A surface crowded with carboxylates is awkward to bind, because covering it strips water from charges that then need new partners. The site considered here, on a HicB family protein from Solidesulfovibrio magneticus, combined such an acidic helix with a few hydrophobic side chains and a neighbouring strand. The binder was an antibody Fv. All structures and changes in binding were computed, not measured.

Target sequence: MKYKDFIGEFEYDAEAKFFHGRVVNIRDTVTFEGASASELEQALTDSVEDYLEFCRDLGREPDKPFSGKFN

Starting design: VH: QVQLVQSGGEVKKPGASVKVSCKASGYTSYNFAISWVRQAPGQGLEWMGWIRIRSGKTNYEQKFQGRVTMTTDTSTGTAYMELRSLTSDDTAVYYCARGYPIDAGGGAASGMAVWGQGTTVTVSS VL: DIQLTQSPDSLAVSLGERATINCKSSQSVFDSFSGKNFLAWYQQKPGQPPKLLIYWADERLSGVPDRFSGSGSGTDFTLTISSLQAEDVAVYYCQQGAGGTATFGGGTKVDIK

Computed backbone of the complex, before any changes:
Amino acid sequence: MKYKDFIGEFEYDAEAKFFHGRVVNIRDTVTFEGASASELEQALTDSVEDYLEFCRDLGREPDKPFSGKFN
Amino acid sequence: QVQLVQSGGEVKKPGASVKVSCKASGYTSYNFAISWVRQAPGQGLEWMGWIRIRSGKTNYEQKFQGRVTMTTDTSTGTAYMELRSLTSDDTAVYYCARGYPIDAGGGAASGMAVWGQGTTVTVSS
Amino acid sequence: DIQLTQSPDSLAVSLGERATINCKSSQSVFDSFSGKNFLAWYQQKPGQPPKLLIYWADERLSGVPDRFSGSGSGTDFTLTISSLQAEDVAVYYCQQGAGGTATFGGGTKVDIK
């Protein structure tokens, strides 16, 4: 899933019984979670917007999304 | 501007409970966790646990299991920490904090960049 | 549980000299998924909340003076103040964030000699 060129990947956490996601095409750690696909899409959007706003408030340049992903 | 604003200081008797609030303001979303950290007079920092604002999921430090309850009001972006069965050892400043960026481990992985002003709780007989 | 041991408990350094603070964890704080060490450094002055200085062991937060630097990996970490200033008198804490929890070191008080 994708928002503003940020690519999110997620997996099911069987212990938490919840989905955990990460933005995979930046070096900074941006995560999201949800119980359903629609929750995950909204959570990705919210986490990316929070990341961008936090960088602006701290005077820090946000990582530019790469066209692939980092491992 | 982003900030965490905590409820005012409280004086309690042993055996009572205290509930401290932490309102996250200036955020566009609440898809993050709040850690609670306390500091007794003249002592170091002690992590109590975290709560994720949207899901309400918690992870409590072992020492506080059974005495602490963390809750949220997602409509206002407010986290709450209730500590029960207070003793004089619970006299401390109680902070809420969040890390950046949001992570799966409760927001402490990248350090806690935003802190509330602290809430002084005094437990005296 | 991951325990952090800071040393020394207190340190007196002449103005303009180097201050070195150590933090040792009982287990590695390296996260293979992100490739980062989940260790942070804080400065705290009386009556104030802690202030984040360094995250991921060696990344300086924007606005933190470049005389502050972090180093180390795995279990052994160091905060260095290359030229101590009067405003650097404070207590310094390390904090680990591995394993979904947080742990603080016991603190190191830094004074001017």

Residues are numbered sequentially along each chain, not by an antibody scheme, and binder residues are marked heavy or light. The starting design had no reliable pose, so its contacts were unknown. It served as the first running best.

## Mutant 1

Heavy Y27->R/N31->G/R98->D changed two positions in CDR-H1 and one in CDR-H3. Under this variant, the predicted interaction with the target was essentially unaffected. The pose stayed uncertain, leaving no contacts to interpret, and the substitutions were dropped.

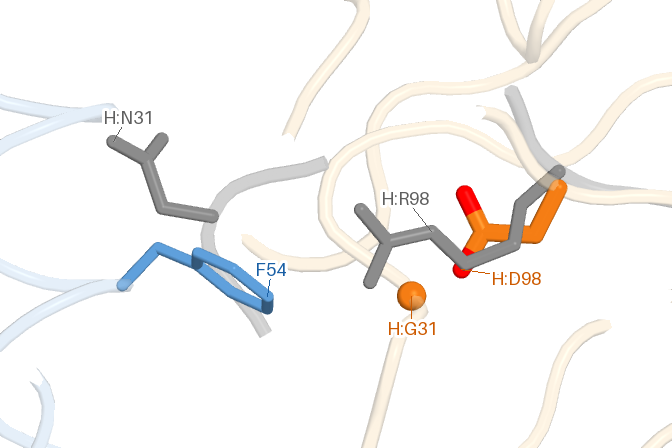
Heavy N31->G/R98->D near target F54, with the old binder laid onto the new pose, old side chains gray, new ones orange and target residues blue. These views use one predicted model apiece and draw its polar contacts as dashes; the text goes by what most predictions agree on, which may be fewer bonds.

## Mutant 2

Heavy K57->V/Y100->L/A104->N removed a charge from CDR-H2 and an aromatic ring from CDR-H3, where it also added an amide. Assuming these substitutions, the complex was predicted to be less stable. No dependable pose emerged to explain the loss, and the starting design stayed.

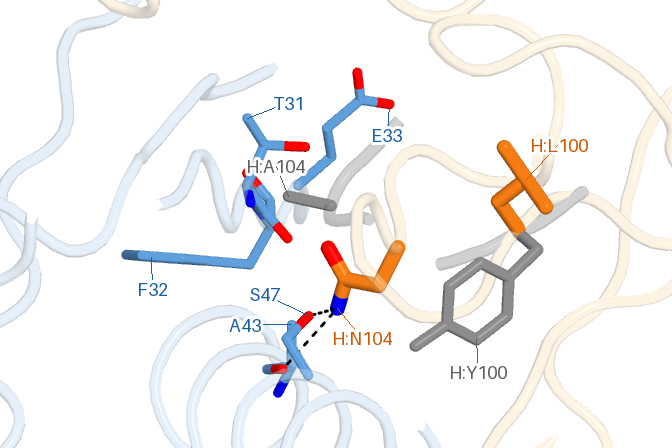
Heavy Y100->L/A104->N with target T31, F32, E33 and S47, the old binder laid onto the new pose.

## Mutant 3

Heavy R52->K/I102->E kept a positive charge in CDR-H2 and put a negative one in CDR-H3. Taken as a pair, they appeared binding-neutral in the prediction. Neither new residue could be placed with confidence, and neither was kept.

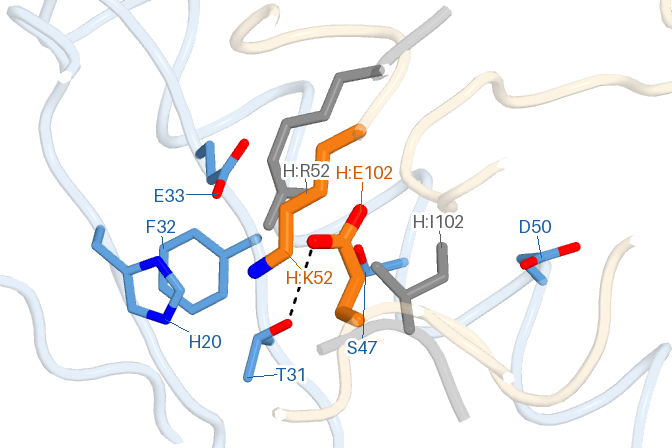
Heavy R52->K/I102->E with target H20, T31, E33 and D50.

## Mutant 4

Heavy T28->H replaced a small CDR-H1 residue with no established contacts. Following it, the binder was expected to bind about as tightly as the running best. The histidine lay against target E49 and D50, and its backbone hydrogen-bonded to D50. Those contacts brought no clear benefit, and threonine stayed.

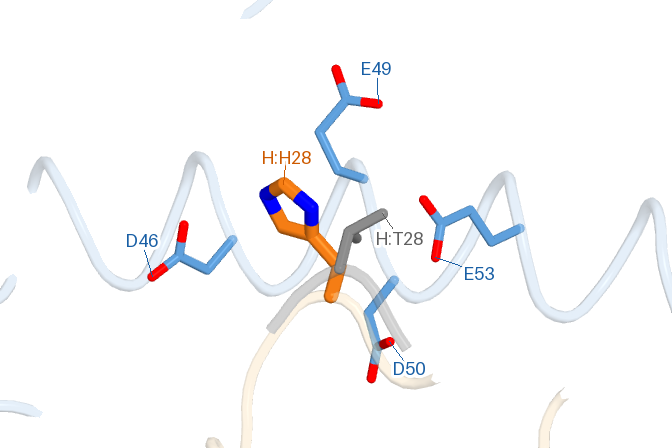
Heavy T28->H with target D46, E49, D50 and E53.

## Mutant 5

Heavy K57->H/Y100->F put an imidazole in CDR-H2 and removed a hydroxyl from CDR-H3. Under this variant, the modelled interaction was disfavoured, and the pair was discarded. The pose remained unresolved. Like mutant 2, it changed heavy K57 and Y100 together, so neither could be singled out.

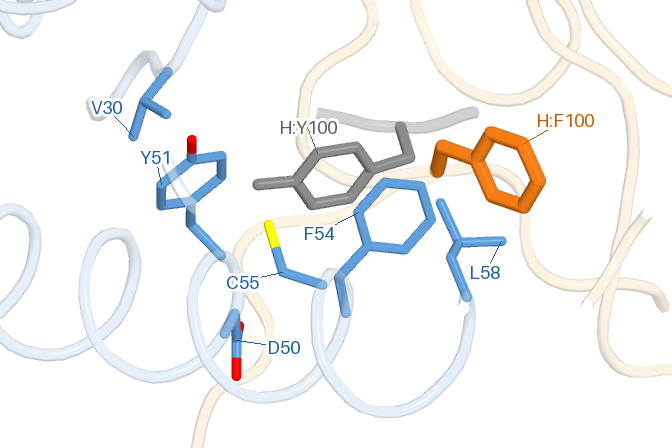
Heavy Y100->F with target D50, Y51, F54 and L58.

## Mutant 6

Heavy T28->I/A104->G and light S62->R altered CDR-H1, CDR-H3 and CDR-L2. With all three, the complex was computed to be about as stable as before. There was again no trustworthy pose, and the running best was unchanged.

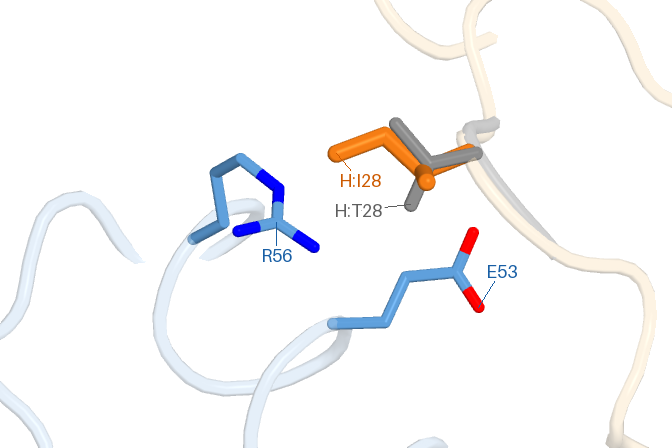
Heavy T28->I near target E53 and R56, the old binder laid onto the new pose.

## Mutant 7

Heavy I102->G removed a branched CDR-H3 side chain with no known partner. Taken on its own, it appeared neutral for predicted binding. The glycine made a main-chain hydrogen bond with the backbone of target T31, suggesting that the loop could reach the strand, but it was not carried forward.

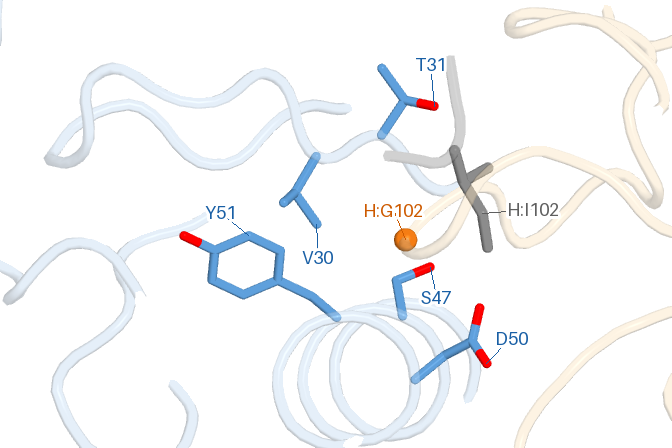
Heavy I102->G with target V30, T31, D50 and Y51.

## Mutant 8

Heavy P101->F/D103->N replaced a rigid proline and an acid in CDR-H3, neither with established contacts. Following these substitutions, the binder was predicted to bind far more tightly, and it became the running best.

Heavy N103 rested against target T31, hydrogen-bonding to it through both side chain and backbone, and also bonded to the backbone of target F32. Heavy F101 only grazed target T31 and D50. An amide can donate hydrogen bonds that a carboxylate cannot, and it avoids repulsion from an acidic surface, while losing proline may have let the loop rearrange. Neither substitution was tested alone, so the credit belonged to the pair.

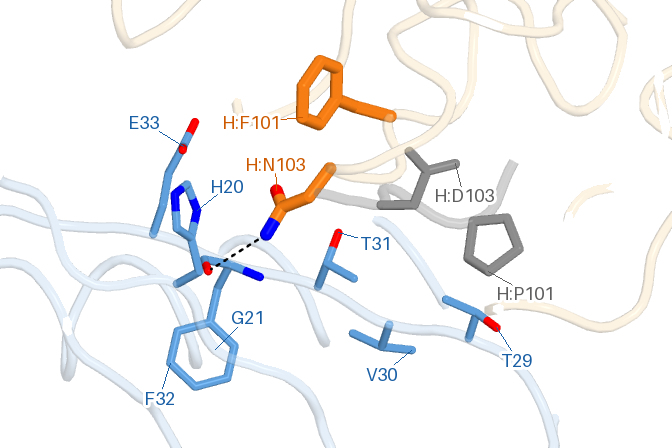
Heavy P101->F/D103->N with target H20, T29, T31, F32 and E33.

## Mutant 9

This mutant combined heavy Y100->V/I102->S with light S34->I. Heavy Y100 had packed against target D50, Y51 and F54 and hydrogen-bonded to the backbone of T29. Heavy I102 had brushed target T29 and T31, and light S34, in CDR-L1, had brushed T29. Under this variant, the predicted interaction was strongly disfavoured, and it was discarded.

The valine retained only target F54, although heavy S102 hydrogen-bonded to target T31 and light I34 packed against it. The pose shifted: heavy F101 and N31 gained contacts, while heavy Y27 and S29 lost bonds to the helix. The smaller side chain at heavy 100 was a plausible cause, though not isolated here.

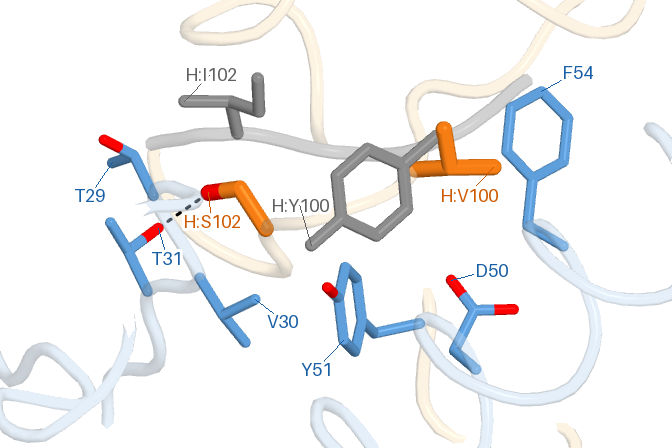
Heavy Y100->V/I102->S with target T29, T31, D50, Y51 and F54.

## Mutant 10

Heavy Y100->V was then made alone, replacing the tyrosine that spanned target T29, D50, Y51 and F54. Assuming this substitution, the modelled complex was much less stable, and tyrosine stayed. The binder no longer had a reliable pose. Valine probably lacked both the reach and the hydrogen-bonding group needed here. The predicted losses with leucine and phenylalanine, though confounded by other substitutions, also fitted a need for ring and hydroxyl together.

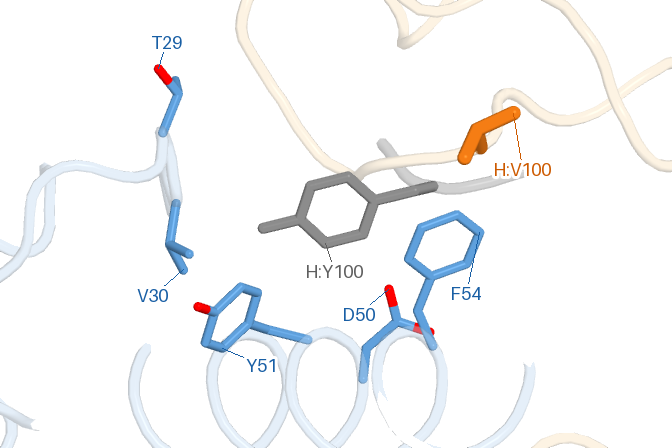
Heavy Y100->V with target T29, D50, Y51 and F54.

## Mutant 11

Heavy R54->S came with light F33->M/S34->Y. The CDR-H2 arginine had formed a salt bridge with target D46. In CDR-L1, light F33 had lain against target R22, T29 and T31, while light S34 only skimmed T29. Taken together, the three appeared to favour binding in the prediction, giving a new running best.

Heavy S54 made no lasting contact. Light M33 packed against target H20 and T31, and light Y34 covered T29 and T31, hydrogen-bonding to the latter. Heavy N31 gained a hydrogen bond to target D46 and heavy Y100 one to D57, while heavy Y27 and T28 lost theirs to the helix. Better coverage of the strand may have outweighed the lost salt bridge, but the contributions could not be separated.

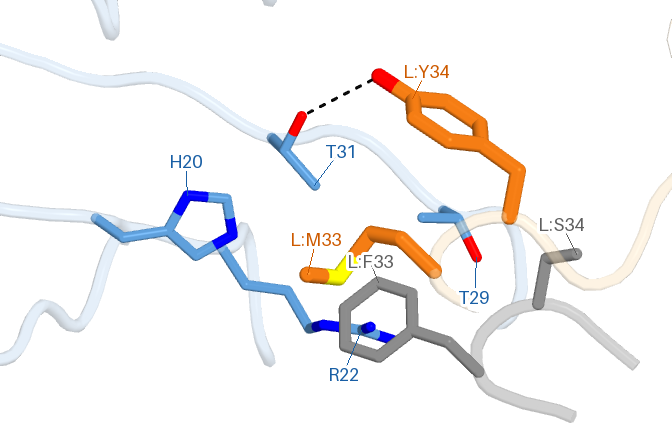
Light F33->M/S34->Y with target H20, R22, T29 and T31.

## Mutant 12

Heavy K57->R was paired with light M33->F. The lysine had no consistent contact, and the methionine had packed against target H20 and T31. Following these substitutions, the binder was expected to bind much less tightly, and both were dropped. The arginine found no partner, the phenylalanine only grazed target R22, T29 and T31, and heavy V114 lost contact with target D57. A rigid ring may have fitted poorly beside light Y34, though the arginine could also have contributed.

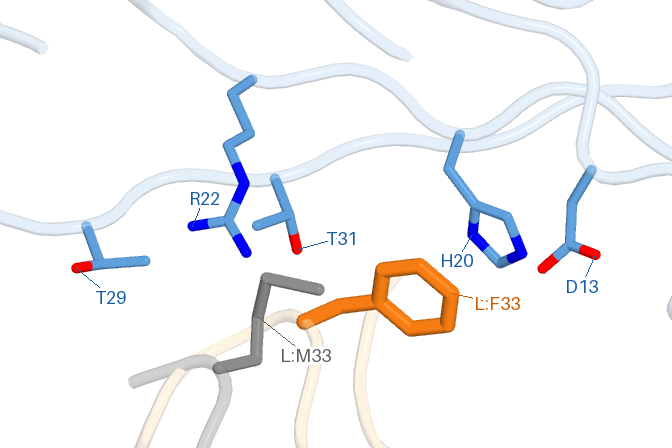
Light M33->F with target H20, R22, T29 and T31.

## Mutant 13

Heavy G26->L added a side chain to a CDR-H1 position that had just reached target R56. Under this variant, the computed interaction was heavily disfavoured, so glycine stayed. The leucine made no stable contact and the pose moved. Heavy R98 lost its salt bridge to target D50 and heavy N31 left target D46, despite new packing by heavy N31 and Y100. Glycine permits backbone angles that leucine resists, so the loop's shape may have been disturbed.

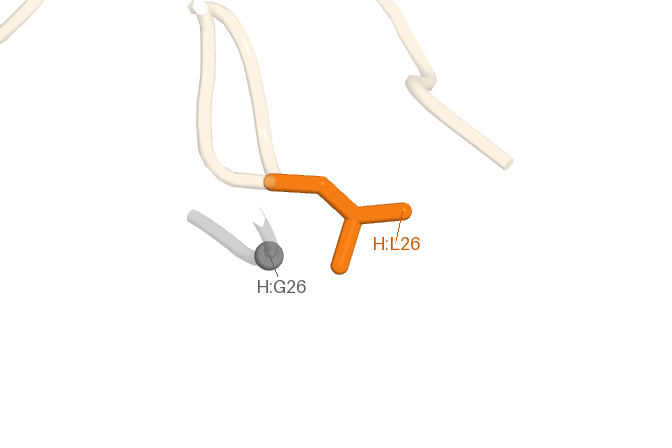
Heavy G26->L, with no target residue close enough to be drawn.

## Mutant 14

Heavy S55->N/I102->S accompanied light M33->F. Heavy S55, in CDR-H2, had no regular partner, heavy I102 grazed target D50, and light M33 lay against target H20 and T31. With these substitutions, the complex was predicted to be less stable, and none was kept. The heavy positions gained no contacts. Light F33 packed against target T29 and T31, but light Y34 lost its packing on T31 and heavy V114 left target D57. This again hinted that the two CDR-L1 rings competed, without isolating the effect.

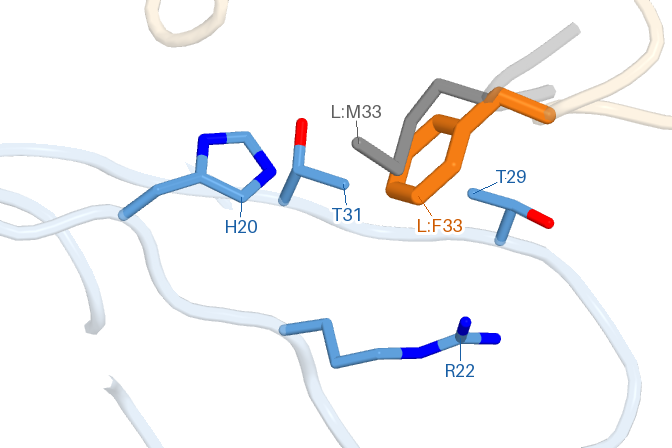
Light M33->F with target H20, R22, T29 and T31.

## Mutant 15

Heavy R52->Q neutralised a CDR-H2 residue that had made only glancing contact with target D46. Taken on its own, it appeared to favour predicted binding, and it became the running best. The glutamine had no persistent contact, while heavy S29 gained packing against target E49. The contacts did not really explain the improvement; a shorter, uncharged side chain may have let the neighbouring loop settle.

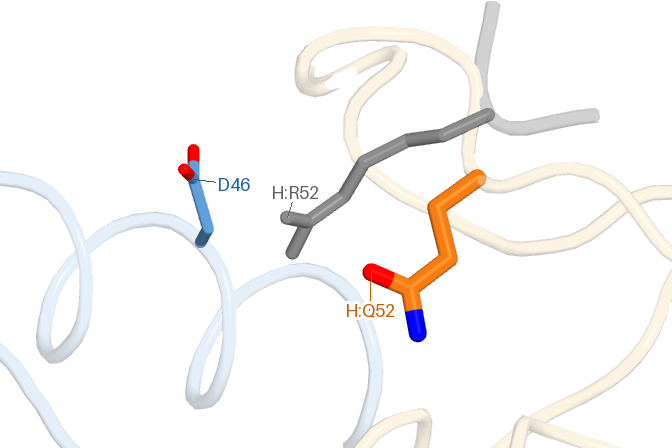
Heavy R52->Q with target D46.

## Mutant 16

Light Y55->I/E59->F/L61->V altered CDR-L2 and the adjacent framework. Light Y55 had packed against target F54 and L58 and hydrogen-bonded to R60, light E59 had formed a salt bridge with R60, and light L61 had touched L58. Following these substitutions, the binder was predicted to bind far less tightly, and all were dropped.

Light I55 and V61 preserved the hydrophobic contacts, but light F59 merely brushed target L58 and R60. Heavy N103, A113 and V114 also lost contacts. Depriving target R60 of both polar partners was a likely cause, although no single substitution could be blamed.

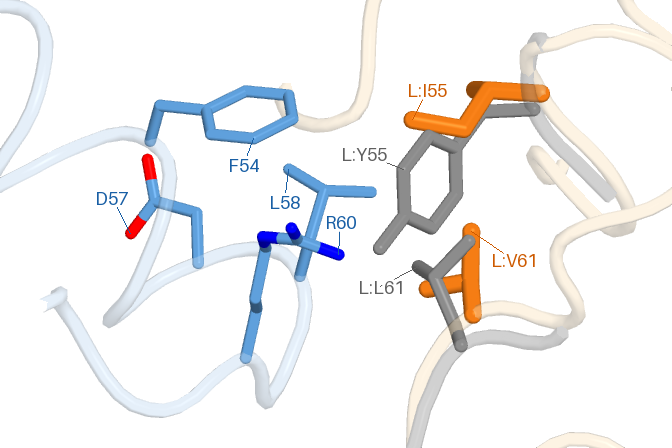
Light Y55->I/L61->V with target F54, D57, L58 and R60.

## Mutant 17

Light W56->L replaced a CDR-L2 tryptophan that had packed against target F54. Under this variant, the predicted interaction was strongly disfavoured, and tryptophan stayed. The pose became uncertain, suggesting that the broad indole supplied a seat for target F54 that leucine could not.

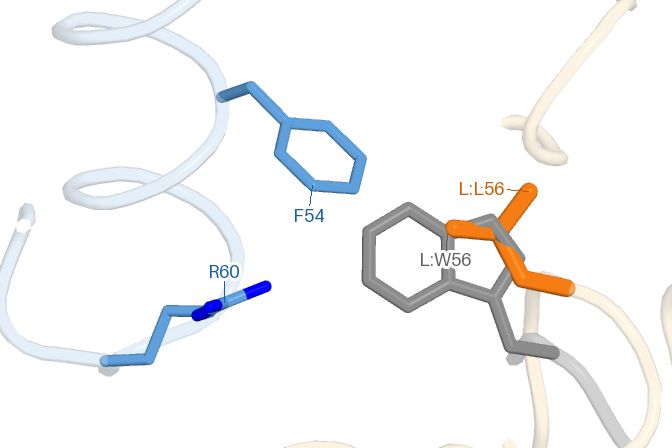
Light W56->L with target F54 and R60.

## What the predictions favour

The best design overall was mutant 15, carrying heavy R52->Q/R54->S/P101->F/D103->N and light F33->M/S34->Y. It had a confident modelled interface and was predicted to bind far better than the start.

Final design: VH: QVQLVQSGGEVKKPGASVKVSCKASGYTSYNFAISWVRQAPGQGLEWMGWIQISSGKTNYEQKFQGRVTMTTDTSTGTAYMELRSLTSDDTAVYYCARGYFINAGGGAASGMAVWGQGTTVTVSS VL: DIQLTQSPDSLAVSLGERATINCKSSQSVFDSMYGKNFLAWYQQKPGQPPKLLIYWADERLSGVPDRFSGSGSGTDFTLTISSLQAEDVAVYYCQQGAGGTATFGGGTKVDIK

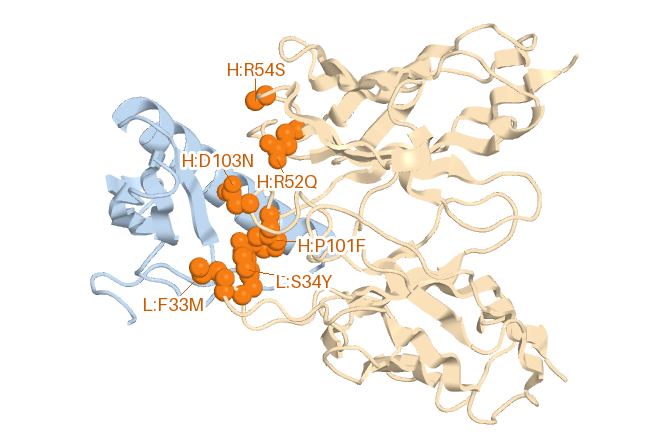
The whole final complex, with the target pale blue, the binder pale orange and side chains that differ from the start as orange spheres.

The predictions favoured an aromatic enclosure around target F54, built from heavy Y100 and F101 and light Y55 and W56, with light L52 and L61 against target L58. Single substitutions supported the large rings at heavy 100 and light 56 most directly.

Along the strand, they favoured neutral hydrogen-bonding side chains at target T31, namely heavy N103 and light Y34, with flexible light M33 alongside. Charge was best placed where it had a definite partner: heavy R98 with target D50, and light E59, aided by light Y55, with target R60. Small polar heavy S29 and N31 served target D46, and neutral residues were compatible with better predicted binding at heavy 52 and 54 despite the acidic helix.

The changes to avoid, on these predictions, were shrinking the rings around target F54, putting bulk at heavy G26 and, less certainly, stripping target R60 of its polar partners or placing phenylalanine beside light Y34.